Design review: a nanobody against a colicin immunity protein

Target, a colicin immunity protein from the Rhizobium/Agrobacterium group: MSIYGHWEVHVDAEDFFRMKRISITPDAAVEVCRLATERGLLISRIEGGLGDARGFESRLDCIWDGDDPPVDCHRMHQNNFHAATYVREKAGSHNAFVILAVPFDRTG

Starting nanobody (VHH): DVQLVESGGGVVQPGGSLRLSCVASGYIFSHISFGWYRQAPGKEREKVAHIAINGSTKYADSAKGRFTISRDESKNTVYLQMNSLRPEDTAAYYCRAWPAFTFEYYWGQGTLVTVSS

The site spans several target strands and their adjoining loops. Target Asp65 hydrogen-bonds to binder Ser33 and His50, while target Asp68 engages binder Tyr37, Lys47 and Arg96. Binder His31, Ile53 and Phe101 gather around the hydrophobic target Leu60, and the CDR3 backbone hydrogen-bonds to target Arg21, Arg45 and Glu47.

Numbering is sequential along each chain rather than following an antibody scheme, and residues belong to the binder unless marked as the target's. All structures and binding effects here are model predictions, not experimental findings.

1. What p.Ala100Ser/p.Phe101His does to predicted binding is weaken it. In the starting CDR3, Phe101 lies against target Ser58 and Leu60, and Ala100 grazes target Leu60 and Ile63, among others. The variant cannot be placed reliably on the target. Added polarity may suit this patch poorly, though the two mutations cannot be judged separately.

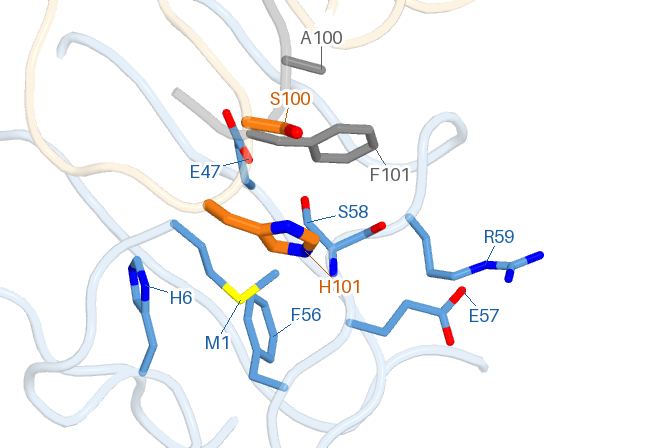
The p.Ala100Ser/p.Phe101His mutations, with old side chains in gray, new ones in orange and target residues, including Glu47 and Ser58, in blue. Throughout, dashed lines are the polar contacts of just the one model drawn; only those that persist from model to model count as bonds in the text.

2. The p.Pro99Leu/p.Phe103Pro variant is predicted to lose affinity relative to the starting design. Pro99 has only glancing contacts, but Phe103 rests on target Arg21, Glu47 and Val98 and bonds to that arginine through its backbone. No dependable pose emerges. Proline at 103 removes both an aromatic ring and a backbone NH, which may unsettle CDR3.

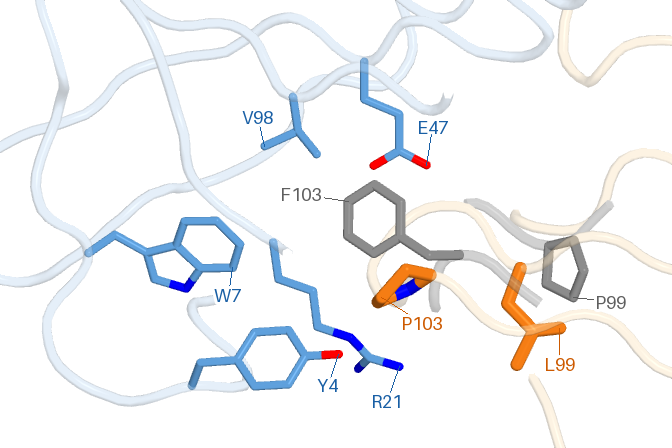
The p.Pro99Leu/p.Phe103Pro mutations with target Trp7, Arg21, Glu47 and Val98.

3. When p.Ile53Pro/p.Phe101His is introduced into the starting design, predicted binding improves. In CDR2, Pro53 meets target Ile63, where isoleucine met target Leu60. His101 keeps the backbone bond to target Glu47, trades target Leu60 for target Ile3, and adds hydrogen bonds to target Glu47 and Ser58. Elsewhere, Lys58 bonds to the backbone of target Asp65, and Phe103 leaves target Glu47. The new polar contacts may explain the gain, and this becomes the best design so far.

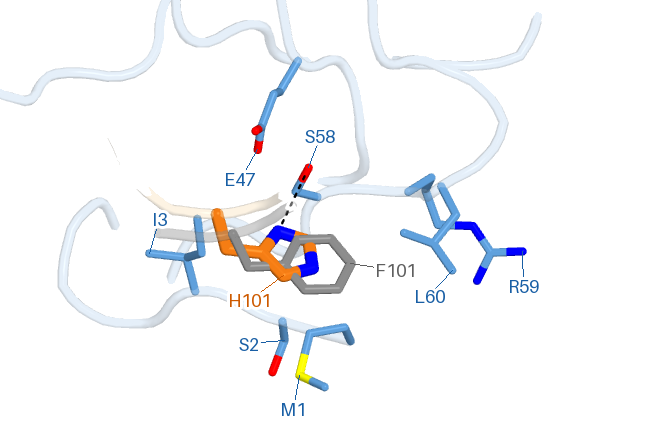
The p.Phe101His mutation with target Ile3, Glu47, Ser58 and Leu60.

4. The effect of p.Ser33Phe/p.His50Phe/p.Ala100Leu is to weaken predicted binding greatly, and the variant is dropped. Ser33 in CDR1 and His50 in CDR2 both hydrogen-bond to target Asp65, which phenylalanine side chains cannot do. The new pose is uncertain, but bulky rings would probably crowd the carboxylate while depriving it of partners. Leu100 adds further bulk.

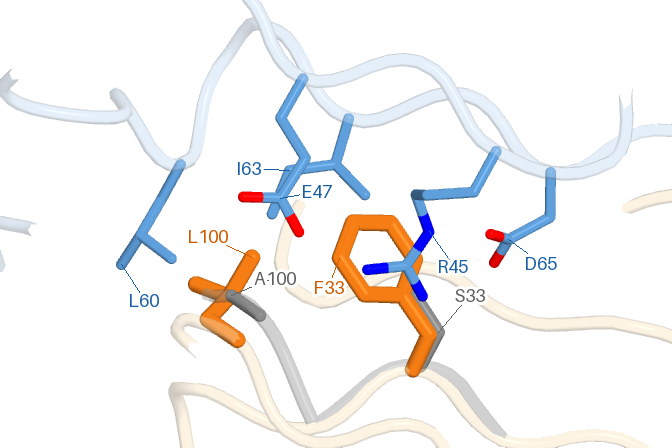
The p.Ser33Phe/p.Ala100Leu mutations, laid onto the earlier design's pose, with target Leu60, Ile63 and Asp65.

5. The p.Trp98Pro/p.Thr102Glu variant is expected to lose much of the affinity of variant 3. Trp98 lies against target Ser44, Arg45 and Leu100, with a backbone bond to the arginine, while Thr102 only brushes target Arg45 and Glu47. The model finds no convincing placement, perhaps because proline removes a broad contact surface and restricts the loop.

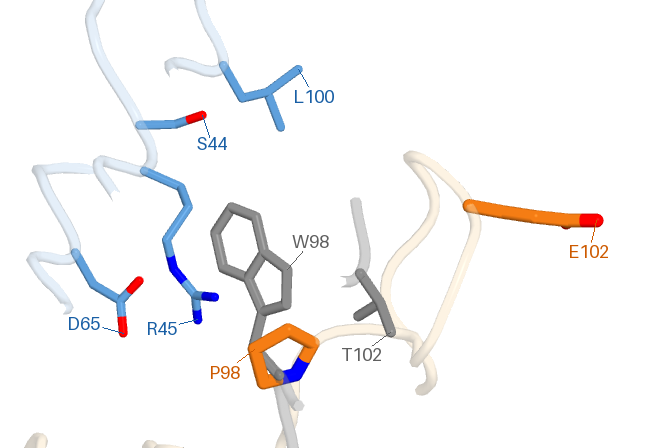
The p.Trp98Pro/p.Thr102Glu mutations, overlaid on the earlier pose, with target Ser44, Arg45 and Leu100.

6. When p.Trp98Arg/p.Glu104Asp enters the best design so far, predicted binding improves, and both mutations are carried forward. Arg98 gives up target Leu100 but forms a salt bridge with target Asp65 and hydrogen-bonds to the side chain and backbone of target Ser44. It keeps the packing and backbone bond with target Arg45, despite their like charges. His101 loses its contact with target Ile3 and its hydrogen bond to target Ser58. Neither residue at 104 touches the target steadily, so the new polar network is a plausible explanation, though neither mutation is tested alone.

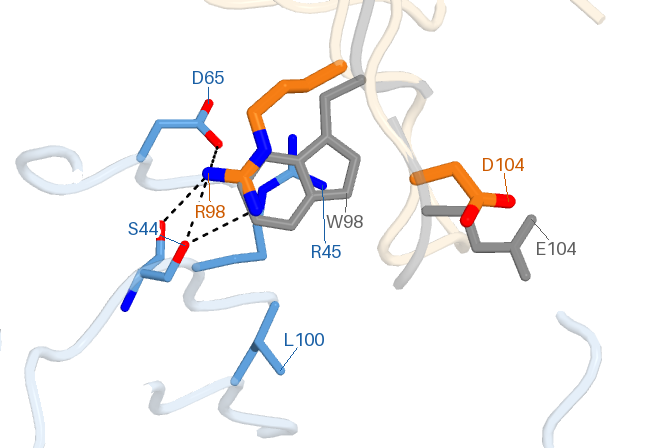
The p.Trp98Arg/p.Glu104Asp mutations with target Ser44, Arg45, Asp65 and Leu100.

7. What p.Arg96Asn/p.Ala100Phe does to modelled binding is weaken it sharply. Arg96 forms a salt bridge with target Asp68 that a short, neutral asparagine cannot reproduce. Phe100 puts a large ring where alanine just reaches the target. Either lost charge pairing or crowding could explain why no reliable pose remains.

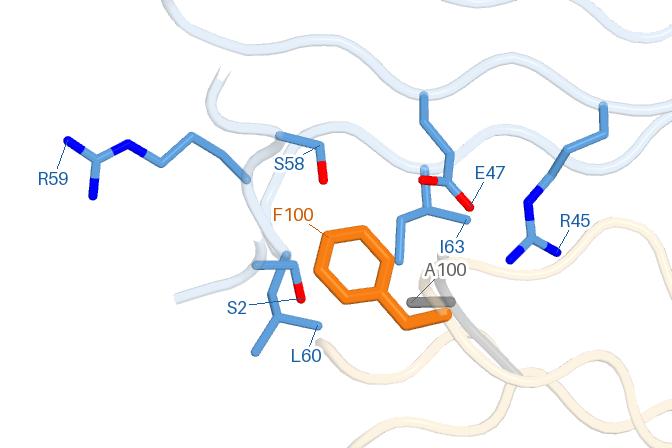
The p.Ala100Phe mutation with target Arg45, Glu47, Leu60 and Ile63.

8. The p.Pro53Phe/p.Arg98Gln/p.His101Val variant is predicted to have far less affinity than variant 6. Beforehand, Pro53 sits against target Leu60 and Ile63, Arg98 pairs with target Asp65, and His101 hydrogen-bonds to target Glu47. The new contacts cannot be established. Glutamine lacks the charge and valine the polar ring, so several interactions may fail together.

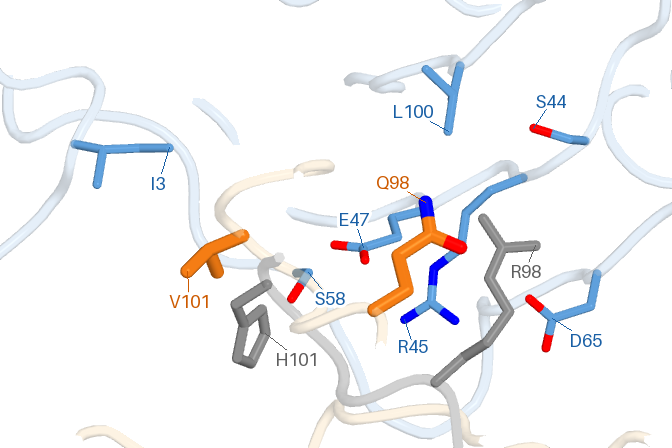
The p.Arg98Gln/p.His101Val mutations with target Ser44, Glu47, Ser58 and Asp65.

9. When p.Ser30Phe/p.Ala52Tyr/p.Arg96Tyr is introduced, computed binding is greatly weakened. Ser30 and Ala52 only skim target Leu60 and Ile63, respectively, and with the three aromatic replacements the complex has no trustworthy pose. As in variant 7, the charge that position 96 offers target Asp68 is removed, a possible common cause.

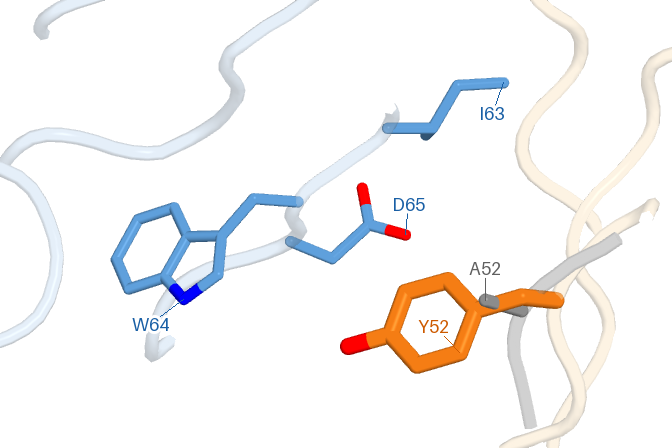
The p.Ala52Tyr mutation with target Ile63, Trp64 and Asp65.

10. The effect of p.Lys58Tyr/p.Pro99Asp is a large fall in predicted binding. In variant 6, still the best design so far, Lys58 bonds to the backbone of target Asp65, and the Pro99 backbone bonds to target Arg45. The variant's placement is unresolved. Aspartate might seem a natural partner for that arginine, but the loop shape imposed by proline may matter more.

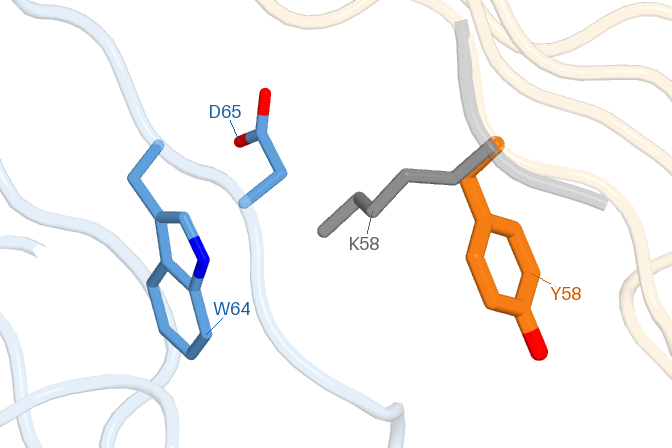
The p.Lys58Tyr mutation, overlaid on the earlier pose, with target Trp64 and Asp65.

11. The p.Ile28Leu/p.His31Ser variant is expected to keep about the affinity of the best design so far, and is not adopted. Position 28 makes no lasting target contact with either side chain. Ser31 touches target Leu60 as histidine does, although Pro53 slips off that leucine. These CDR1 positions appear to tolerate some change.

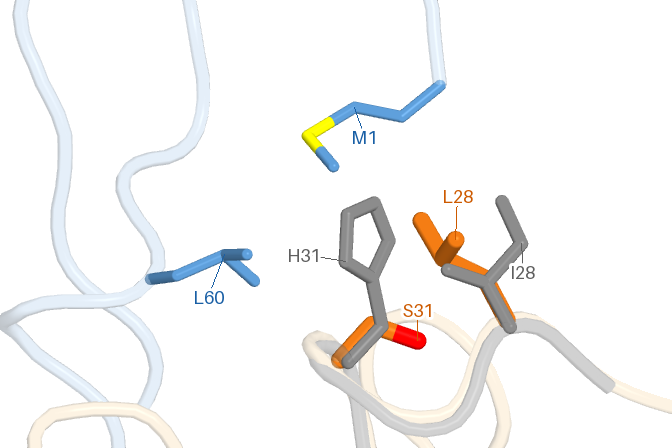
The p.Ile28Leu/p.His31Ser mutations with target Met1 and Leu60.

12. When p.Ile28Thr/p.Pro53Ile/p.His101Phe is introduced, predicted binding improves, giving a new best design so far. Phe101 loses histidine's contact with target Met1 and side-chain bond to target Glu47, but keeps the backbone bond and covers target Ser58, Arg59 and Leu60. Ile53 touches target Ile63 alone, and Thr28 has no steady contact. Ala100 settles against target Ile63, Phe103 reaches target Ile99, and Lys47 gains a salt bridge with target Asp68, while Lys58 releases target Asp65. Better hydrophobic packing may contribute. The contacts do not settle why the mutations of variant 3 and their reversal both accompany gains, though positions 28, 98 and 104 now differ.

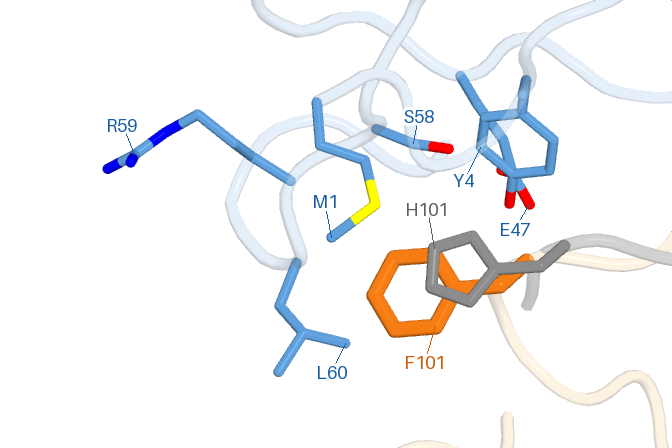
The p.His101Phe mutation with target Glu47, Ser58, Arg59 and Leu60.

13. What p.Arg98Tyr/p.Pro99Asp does to predicted binding is weaken it severely. Tyrosine cannot replace the salt bridge from Arg98 to target Asp65, and aspartate removes the proline whose backbone bonds to target Arg45. No credible pose results, possibly because a more negative, more flexible loop fits poorly near the target's acidic residues.

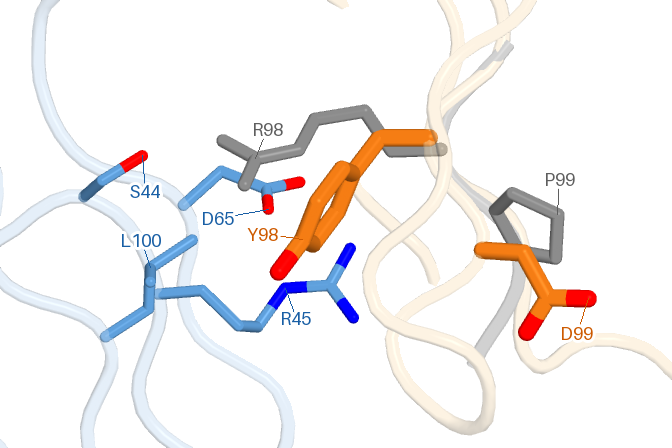
The p.Arg98Tyr/p.Pro99Asp mutations, overlaid on the earlier pose, with target Ser44, Arg45 and Asp65.

14. The p.Ser33Thr/p.Pro99Tyr/p.Ala100Val variant is predicted to lose a great deal of affinity. Threonine could in principle preserve the Ser33 bond to target Asp65, and valine the Ala100 contact with target Ile63, yet the binder cannot be positioned with confidence. Branched side chains may not fit, or replacing Pro99 may distort the loop.

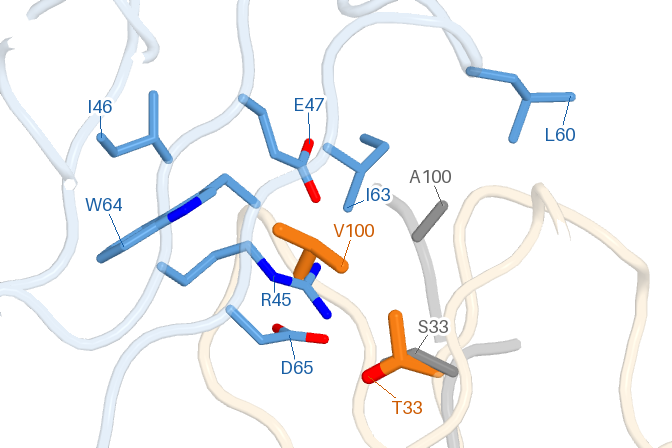
The p.Ser33Thr/p.Ala100Val mutations, overlaid on the earlier pose, with target Ile63 and Asp65.

15. When p.Arg98Thr/p.Pro99Asp/p.Ala100Glu is introduced into variant 12, modelled binding is far weaker. Threonine lacks the reach and charge with which Arg98 spans target Ser44 and Asp65, and glutamate puts a charge where Ala100 meets target Ile63. With no firm pose, repulsion between the new carboxylates and target Glu47 or Asp65 remains an inference.

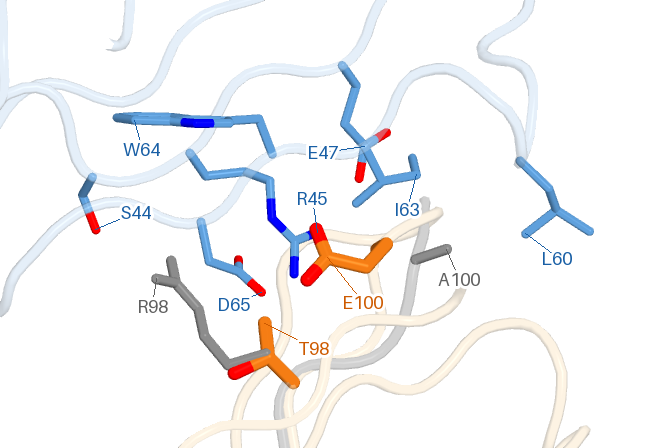
The p.Arg98Thr/p.Ala100Glu mutations, overlaid on the earlier pose, with target Ser44, Glu47, Ile63 and Asp65.

16. The effect of p.His31Met/p.Phe101Ser is to weaken predicted binding greatly, although a pose is retained. Met31 keeps the contact with target Leu60. Ser101 preserves the backbone bond to target Glu47 and hydrogen-bonds to target Ser58, but the ring's packing across target Ser58, Arg59 and Leu60 disappears, and Ala100 leaves target Ile63. This suggests that a small polar side chain cannot substitute for a ring here.

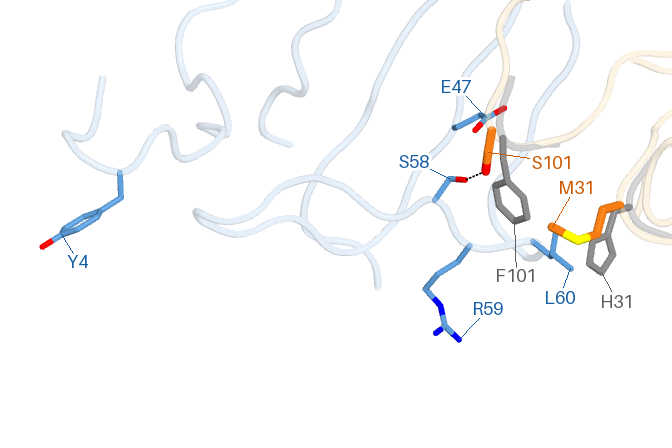
The p.His31Met/p.Phe101Ser mutations with target Glu47, Ser58, Arg59 and Leu60.

17. The p.Ala100Trp/p.Phe101Asn variant is expected to lose affinity heavily. It places the largest side chain where a methyl group meets target Ile63, and again removes the ring lying over target Leu60. The resulting arrangement is uncertain, but crowding and lost packing are both plausible.

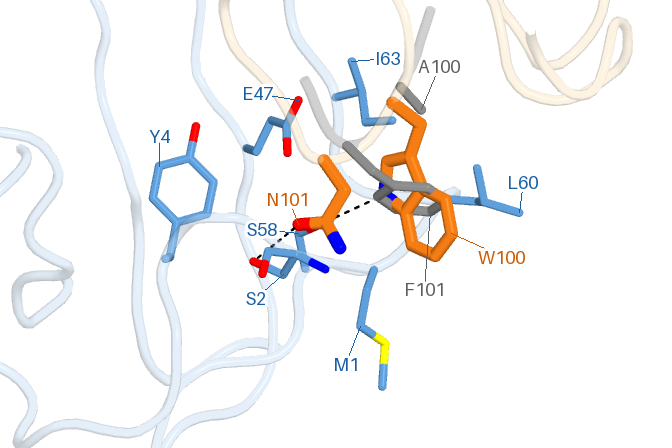
The p.Ala100Trp/p.Phe101Asn mutations with target Glu47, Ser58, Leu60 and Ile63.

18. When p.Ile53Phe/p.Pro99Tyr is introduced into the best design so far, predicted binding is much weaker. Ile53 rests on target Ile63 and the Pro99 backbone bonds to target Arg45, whereas the variant has no well-defined pose. Phenylalanine may be too large at 53, as in variant 8, and tyrosine lacks proline's backbone constraint.

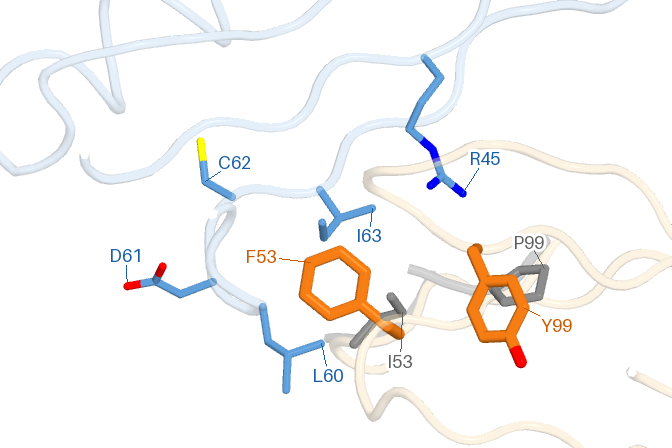
The p.Ile53Phe/p.Pro99Tyr mutations, overlaid on the earlier pose, with target Arg45, Leu60 and Ile63.

The best design overall is variant 12: DVQLVESGGGVVQPGGSLRLSCVASGYTFSHISFGWYRQAPGKEREKVAHIAINGSTKYADSAKGRFTISRDESKNTVYLQMNSLRPEDTAAYYCRARPAFTFDYYWGQGTLVTVSS

It differs from the start by p.Ile28Thr/p.Trp98Arg/p.Glu104Asp. Its predicted binding is far better than that of the starting design, and its interface is modelled with confidence.

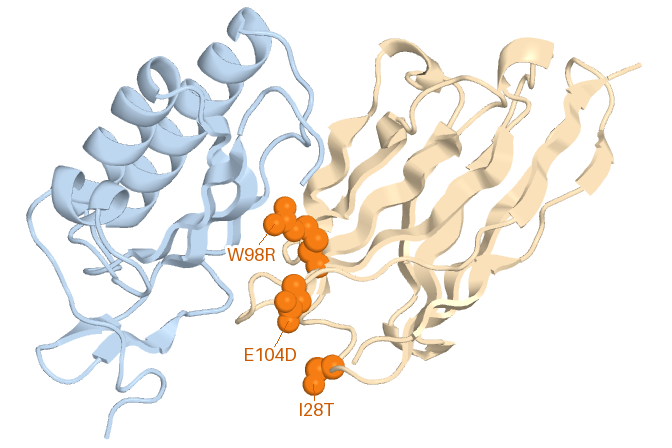
The final complex, with the target in pale blue, the binder in pale orange and the side chains that differ from the start as orange spheres.

The predictions favor a binder that meets the target's aspartates with positive charges and hydrogen-bonding groups: Tyr37, Lys47 and Arg96 for target Asp68, and Ser33, His50 and Arg98 for target Asp65. A long, basic side chain at 98 also reaches target Ser44 and appears to tolerate the nearby target Arg45.

Along the rest of CDR3, they favor proline at 99, alanine at 100 and a ring at 101, either phenylalanine or, in some settings, histidine. This stretch makes backbone bonds to target Arg45 and Glu47, while the aromatic Phe103 lies against target Trp7, Arg45, Val98, Ile99 and Leu100. Target Ile63 is suited by a nonpolar residue of modest size at 53, either isoleucine or proline, and position 31 can meet target Leu60 with histidine or serine.

The predictions disfavor replacing Pro99, enlarging Ala100, removing the rings at 101 or 103, losing the charges at 96 or 98, and placing phenylalanine at 33, 50 or 53. Every variant combines mutations, so these preferences are inferred from grouped changes and are best supported where they recur, as at positions 99 and 100.